# A nanobody against 14 kDa phosphohistidine phosphatase

The nanobody covers a loop-rich surface of the 14 kDa phosphohistidine phosphatase from Sauria. This surface includes the start of a helix bearing a histidine and acidic side chains, a lysine and an arginine on strands, and a loop of aromatic and small residues. All structures and outcomes here are computed, not measured: each complex is predicted and then scored at its interface.

Target sequence: MAAALQRVPDVEIDAGGVFKYVLLRVRPRGDAGTGKDVVRGHGWAEYHADIYDRAAAELEPQGLDCECLGGGRISHRSQEKKIHVYGYSVGFGRANHSVTTEKLKAKYPDYEITWADEGY

Starting nanobody: DVQLVESGGGLVQAGGSLRLSCAASGFTFSNYSMYWGRQAPGKGREWVSGIENKEGRTAYAKSVKGRFTISRDNAKNTLYLQMNNLKPEDTALYYCARVKGDDDEPDYWGQGTQVTVSS

The two are predicted to dock like this:
């Protein structure tokens, strides 16, 4: 159970473009512990729920539950090494973009990463 | 023409309840996510609660979670906000807004309905 959680990547986002993302809290099923927060962002998603549903389906056979803590968008400009985190989700609310940014900084330590609480 | 018409506002004592309605016309209501926003005097607009068109997921601002419930009736082209345990801080003009997808800026909103909560 704990080993499965450790293997869940903290960040999985598309290599470039502007796309929707969700901040998810992943926990072992039946465990009231803290778990960990992970970032998932993909351009194929029409709705934030599409990303959440895919992640939940991947985690379920591993005995892991996830909760969506909110959504937004990521602008990933890989040629310029820039990421901008912003926006919200009507159905999940606005994610804490500062948490998302800290996760992204760990994966992309040489990037300029910014965030804003603007937009609807 | 797209129209959103809010109703159900009024004066209510703290601790009371109100139910707001937003009647939609001029578009296929079920294809759009919707939200309620509010604007208190001298303050900017605040997002209050949203509901997606696809699976009906809902989200709430921290200040209203547990007290307010958003819902929609696609057959009646109507969005609702049930407001319980109202506080003076909830005093504002409440408006509904139409959203493309689940995260664009609203492209239409109504004139709003006034909610005033007295001590």
């Amino acid at each position: 159970m704990a080993a499965a959680l450790q293997r869940v990547p903290d960040v999985e986002i598309d290599a470039g473009g502007v796309f929707k993302y969700v901040l998810l809290r992943v926990r072992p099923r039946g465990d009231a512990g803290t778990g960990k927060d992970v970032v998932r962002g993909h351009g194929w998603a029409e709705y934030h729920a599409d990303i959440y549903d895919r992640a939940a389906a991947e985690l379920e056979p591993q005995g892991l539950d996830c909760e969506c803590l909110g959504g937004g968008r990521i602008s990933h400009r890989s040629q310029e090494k820039k990421i901008h985190v912003y926006g919200y989700s009507v159905g999940f609310g606005r994610a804490n973009h500062s948490v998302t940014t800290e996760k992204l900084k760990a994966k992309y330590p040489d990037y300029e990463i910014t965030w804003a609480d603007e937009g609807y | 023409d797209v129209q959103l018409v809010e109703s159900g506002g009024g004066l209510v004592q703290a601790g009371g309840s109100l139910r707001l309605s937003c009647a939609a016309s001029g578009f296929t209501f079920s294809n759009y996510s919707m939200y309620w926003g509010r604007q208190a005097p001298g303050k900017g607009r605040e997002w209050v609660s949203g509901i997606e068109n696809k699976e009906g997921r809902t989200a709430y601002a921290k200040s209203v979670k547990g007290r307010f419930t958003i819902s929609r009736d696609n057959a009646k082209n109507t969005l609702y906000l049930q407001m319980n345990n109202l506080k003076p801080e909830d005093t504002a003009l409440y408006y509904c807004a139409r959203v493309k997808g689940d995260d664009d800026e609203p492209d239409y909103w109504g004139q709003g309905t006034q909610v005033t909560v007295s001590s």

Numbering is sequential along each chain, with no antibody scheme. Every substitution is in the binder, and each candidate is built on the running best, initially the starting nanobody.

## CDR1 and the target's loops

Tyr35Phe removes the hydroxyl from a CDR1 ring that rests against target Tyr120. The candidate scores level with the running best and is not kept. Phe35 makes the same contact, so the hydroxyl seems to add little.

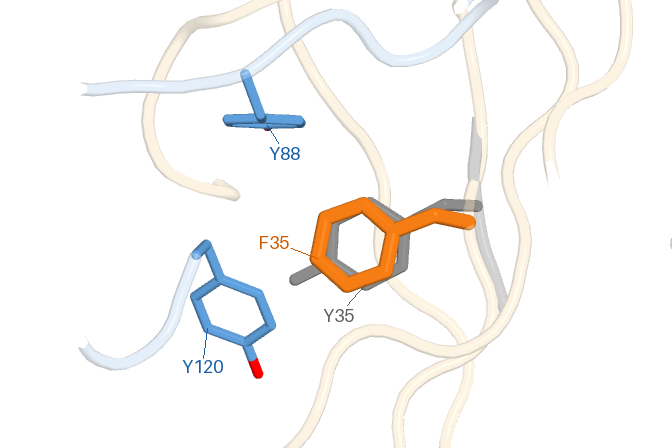
Tyr35Phe, with the old side chain in gray, the new one in orange, and target Tyr88 and Tyr120 in blue. Only one of the repeated predictions is pictured each time, with dashes for its possible hydrogen bonds; the text counts only contacts that most of the models share.

Ser33Phe puts a ring in place of a small CDR1 side chain lying against target Val90. The score is essentially unchanged, and Ser33 stays. Phe33 reaches target Tyr47 as well as Val90, but binder Lys54 loses its contact with that tyrosine, so gain and loss may cancel.

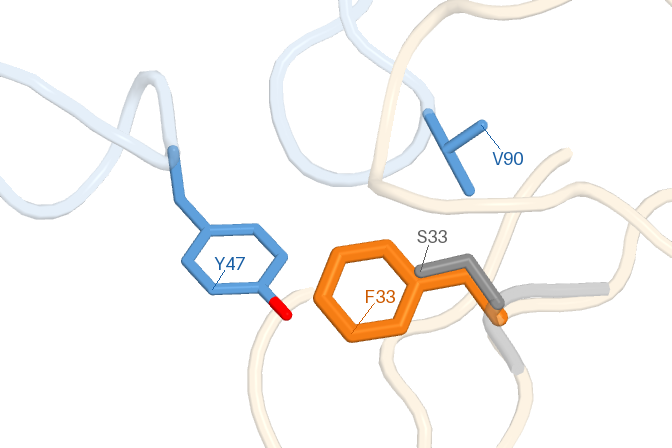
Ser33Phe beside target Tyr47 and Val90.

## Around the target's helix

Glu55Arg reverses the charge of a CDR2 residue that sits near the likewise negative target Asp53. This candidate scores above the running best and replaces it. Arg55 forms salt bridges with target Asp50 and Asp53 and leans on Ala49 in the same helix. Turning repulsion into attraction is the likely reason, although CDR3 contacts also shift, with binder Asp102 losing its salt bridge to target Lys20.

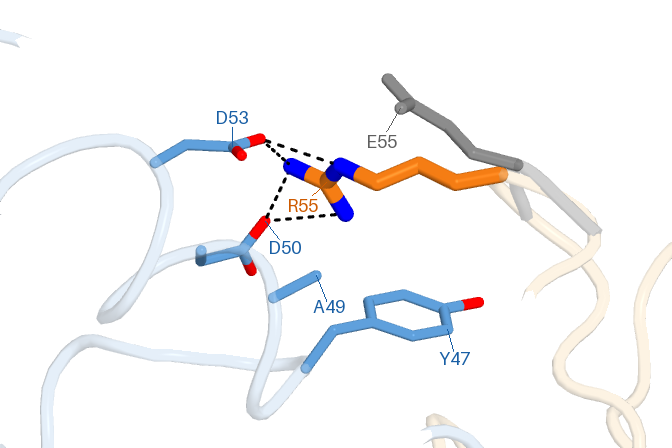
Glu55Arg with target Tyr47, Ala49, Asp50 and Asp53.

Arg55Ile/Asp102Phe replaces that salt-bridging arginine together with a CDR3 aspartate. Binder Asp102 sits against target Tyr47 and His48, and hydrogen-bonds to the His48 side chain and backbone, to target Ser89 and, backbone to backbone, to target Val90. The pair scores below the running best and is dropped. Ile55 has no stable partner, and Phe102 touches only target Glu46. Hydrophobic side chains probably cannot replace the lost polar contacts, but the cost cannot be divided between the substitutions.

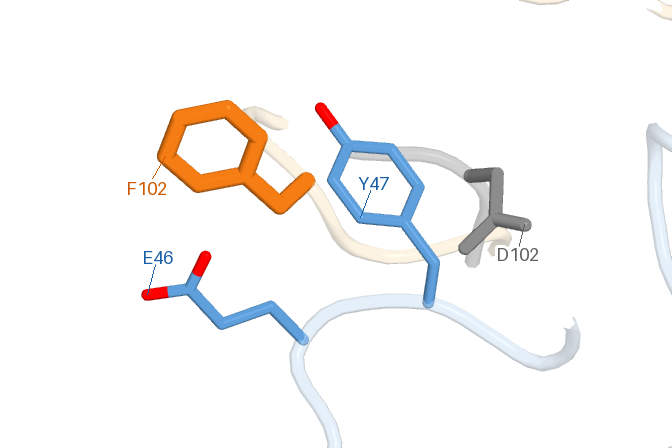
Asp102Phe near target Glu46 and Tyr47, with the earlier binder overlaid on the new pose.

Ser33Ile enlarges the CDR1 serine, which now only grazes target Tyr47 and Val90. It scores below the running best, so serine remains. Ile33 presses against both target residues, while binder Trp47 loses target Tyr88, and binder Arg57 and Ala59 lose target Gly91. Since phenylalanine is tolerated in the starting design, branching near the backbone may matter more than size. Other contacts are gained, however, so the explanation is uncertain.

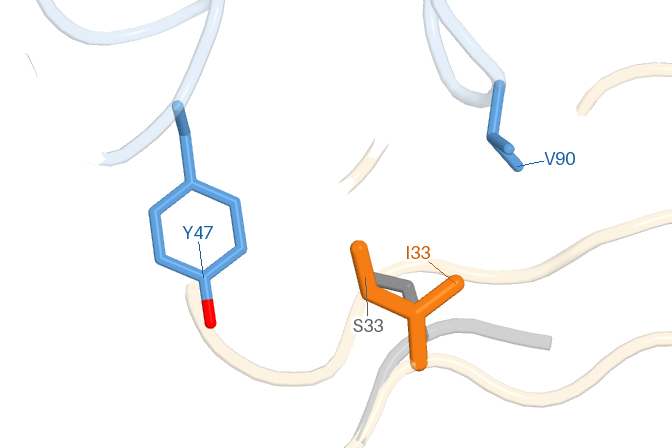
Ser33Ile beside target Tyr47 and Val90.

## Along the target's Tyr88 loop

Asp104Pro changes a CDR3 residue that forms a salt bridge with target Arg73, hydrogen-bonds to the backbone of target Tyr88, and touches target Gly87, Tyr88 and Tyr120. The result scores above the running best and is carried forward. Pro104 keeps only the packing against the tyrosines. The contacts alone do not explain the gain; proline may stiffen the loop, or spare it the cost of burying a charge among aromatic rings.

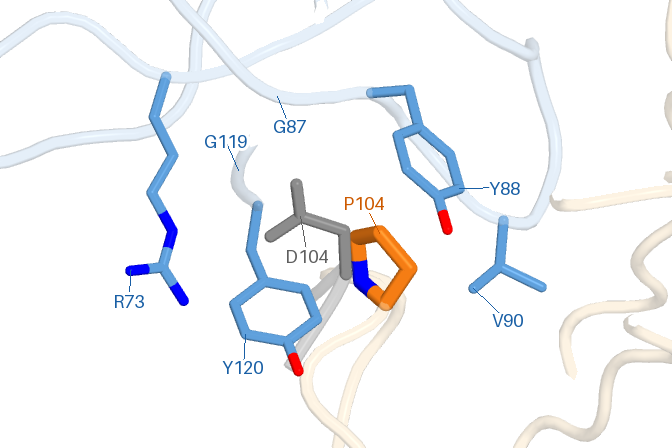
Asp104Pro among target Arg73, Gly87, Tyr88 and Tyr120.

Ala59Glu/Asp102Asn adds a charge where CDR2 meets target Gly91 and Phe92, and removes one from the hydrogen-bond network at target His48 and Ser89. The candidate scores far below the running best and is discarded. No reliable binding pose is predicted, leaving no new contacts to read. Glutamate may crowd the target loop, or asparagine may be a poorer hydrogen-bond acceptor; neither is tested alone.

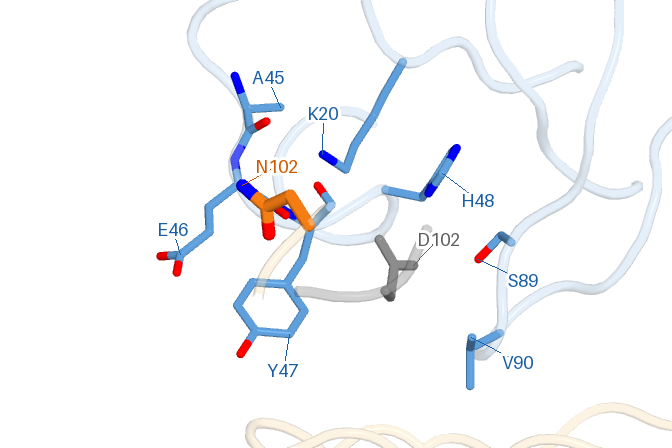
Asp102Asn overlaid on the earlier design's pose, near target Tyr47, His48, Ser89 and Val90.

Gly50Val adds a branched side chain to a CDR2 position that only brushes target Val90. It scores far below the running best and is set aside. The nanobody cannot be placed on the target with confidence, perhaps because valine has no room here.

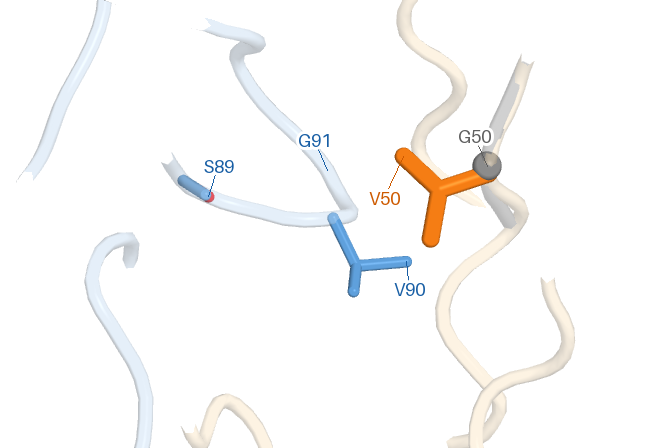
Gly50Val overlaid on the earlier design's pose, beside target Ser89, Val90 and Gly91.

Gly50Ala adds just a methyl group to the same glycine near target Val90. This too scores far below the running best, again without a dependable pose, and Gly50 stays. With even alanine disfavored, the position probably requires either the absence of a side chain or a backbone shape that glycine adopts easily. A residue with little direct contact can still be tightly constrained.

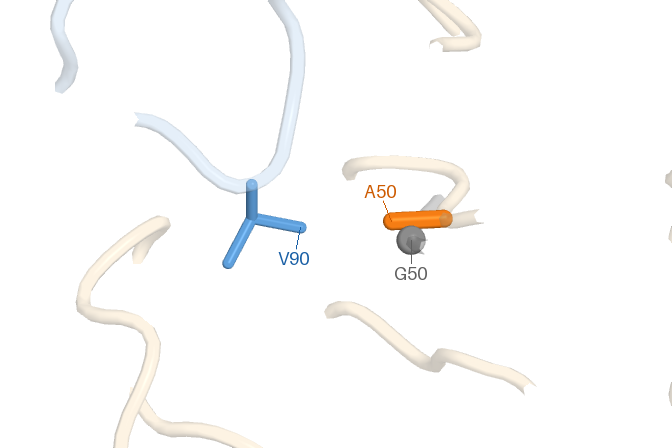
Gly50Ala next to target Val90.

## The basic patch and the Gly91–Phe92 turn of the target

Asp103Tyr replaces the CDR3 aspartate that forms salt bridges with target Lys20 and Arg73. The candidate scores below the running best and is not kept. Tyr103 packs against and hydrogen-bonds to target Arg73 and Tyr120, bonding to the latter's backbone. These contacts apparently do not repay the lost charge pairing, which includes the bridge from binder Glu105 to target Arg73.

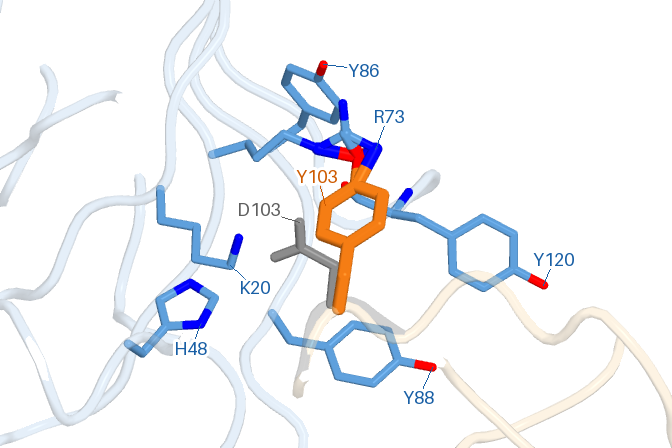
Asp103Tyr with target Lys20, Arg73 and Tyr120.

Arg57His/Val99Thr alters a CDR2 arginine lying on target Tyr52, Gly91 and Phe92, and a CDR3 valine in faint contact with target Val90. Together they score above the running best, and both are carried forward. His57 keeps target Gly91 and Phe92, Thr99 still only skims target Val90, and a little packing is lost elsewhere. The contacts do not explain the gain, and neither substitution can be credited alone.

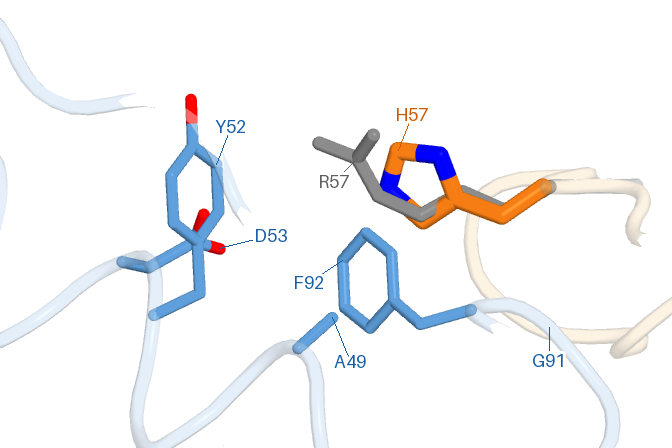
Arg57His with target Tyr52, Asp53, Gly91 and Phe92.

Asp103Trp exchanges the partner of target Lys20 and Arg73 for a large aromatic residue. Its score falls below the running best, so aspartate stays. Trp103 lies against both basic side chains but cannot form salt bridges. As with tyrosine, the result suggests that this patch prefers negative charge to added surface.

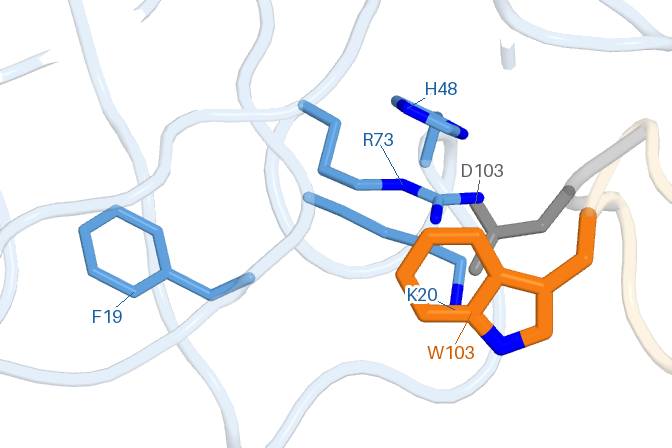
Asp103Trp among target Phe19, Lys20, His48 and Arg73.

## CDR2 and CDR3 across the site

Arg55Thr/Asp102Glu removes the arginine paired with target Asp50 and Asp53 and lengthens the acid bonded to target His48 and Ser89. This candidate scores far below the running best and is dropped. Its predicted pose is too uncertain to interpret. Glutamate keeps the charge but may overshoot the hydrogen-bond geometry, though the loss of binder Arg55 could also be responsible.

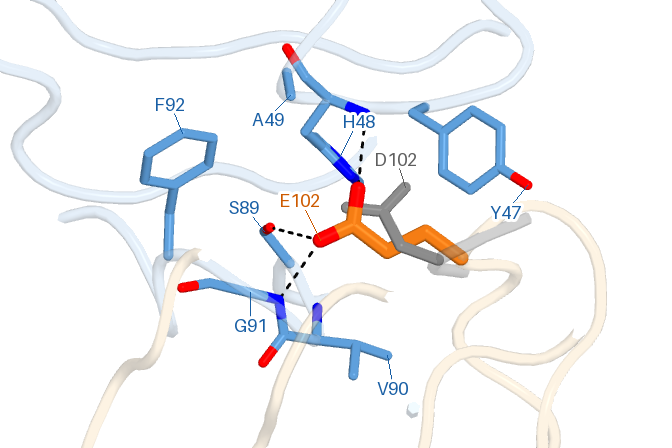
Asp102Glu near target Tyr47, His48, Ser89 and Val90.

Lys54Arg changes a CDR2 lysine that lies along target Tyr47 and pairs with target Asp50. It scores on a par with the running best, which stands. Arg54 keeps the tyrosine contact and pairs with target Glu46 instead, apparently an even trade.

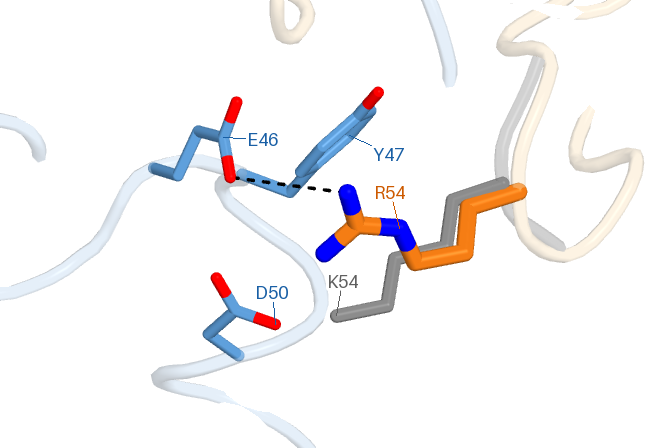
Lys54Arg with target Glu46, Tyr47 and Asp50.

Lys54Val/Asp103Trp removes both the charge facing target Asp50 and the one facing target Lys20 and Arg73. The pair scores below the running best and is not adopted. Val54 still touches target Tyr47, and Trp103 meets target Phe19, Lys20 and Arg73, but neither forms a salt bridge. Asp103Trp alone also lowers the score, so it may account for this result without much cost from valine.

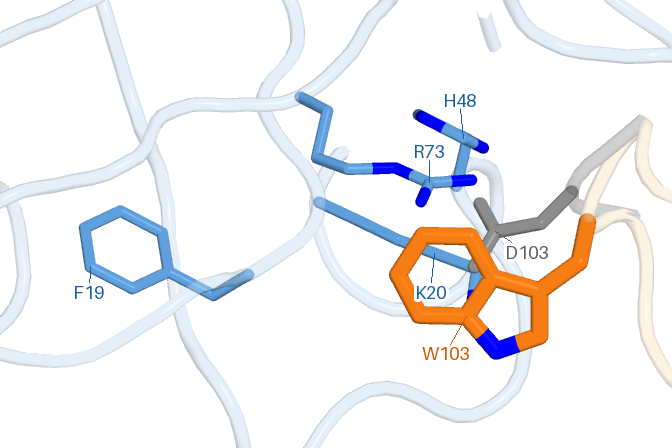
Asp103Trp in the paired candidate, with target Phe19, Lys20, His48 and Arg73.

Glu52His/Pro104Trp changes a CDR2 residue resting on target Gly91 and the proline set against target Tyr88 and Tyr120. The score lands far below the running best, and both substitutions are discarded. No trustworthy pose emerges. Tryptophan may be too bulky for the site, or histidine may disturb CDR2; this candidate cannot separate the two.

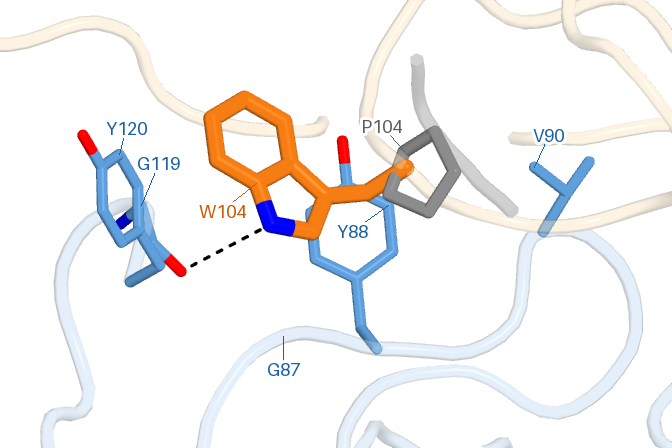
Pro104Trp among target Gly87, Tyr88, Val90 and Tyr120.

## Beside target Val90

Tyr35Met swaps the CDR1 ring, now resting on target Val90, for a flexible side chain. The candidate roughly ties with the running best, and Tyr35 remains. Met35 keeps the contact. Taken with Tyr35Phe, this suggests that several sizeable hydrophobic residues can serve here.

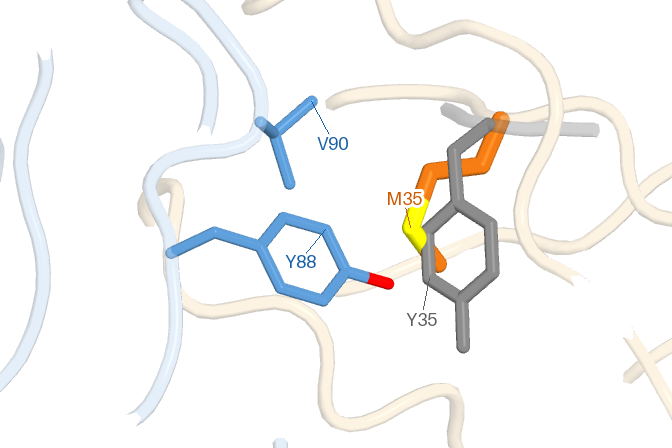
Tyr35Met beside target Tyr88 and Val90.

Pro106Phe replaces a CDR3 proline that has no lasting contact with the target. It scores about even with the running best and is not kept. Phe106 reaches target Val90, but extra packing on that valine seems to offer little.

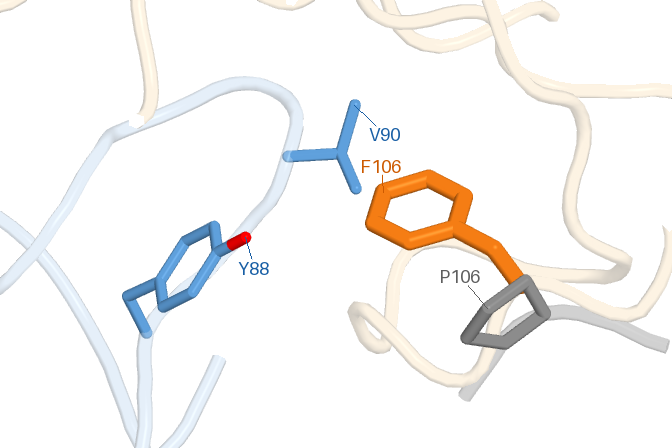
Pro106Phe beside target Tyr88 and Val90.

## The whole interface

The overall best design carries Glu55Arg/Arg57His/Val99Thr/Asp104Pro. It scores far above the starting nanobody, and its interface is predicted with confidence.

Final sequence: DVQLVESGGGLVQAGGSLRLSCAASGFTFSNYSMYWGRQAPGKGREWVSGIENKRGHTAYAKSVKGRFTISRDNAKNTLYLQMNNLKPEDTALYYCARTKGDDPEPDYWGQGTQVTVSS

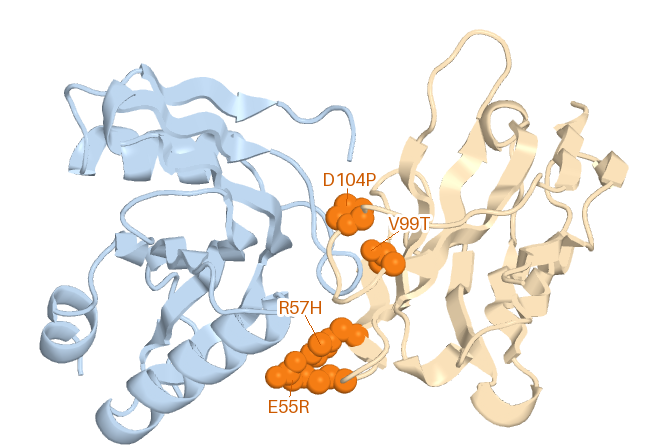
The final complex, with the target in pale blue, the binder in pale orange, and side chains that differ from the start as orange spheres.

The predictions favor a binder that complements both charged patches. In CDR2, Arg55 and a basic residue at position 54 face the target's acidic side chains in and near the helix. In CDR3, Asp103 pairs with target Lys20 and Arg73, helped at the arginine by binder Glu105, and tyrosine or tryptophan at position 103 scores lower. Binder Asp102 carries the hydrogen bonds to target His48, Ser89 and Val90. It appears worth keeping, although it is only ever replaced alongside another residue.

Against the target's loop from Tyr88 to Gly93, the predictions favor glycine at binder position 50, proline at 104, and His57 together with Thr99. Binder Trp47, Glu52 and Ala59 supply further packing, and position 35 accepts several hydrophobic side chains. They disfavor a side chain at binder position 50, isoleucine at 33, an acid at 55, and trading matched charges for hydrophobic bulk.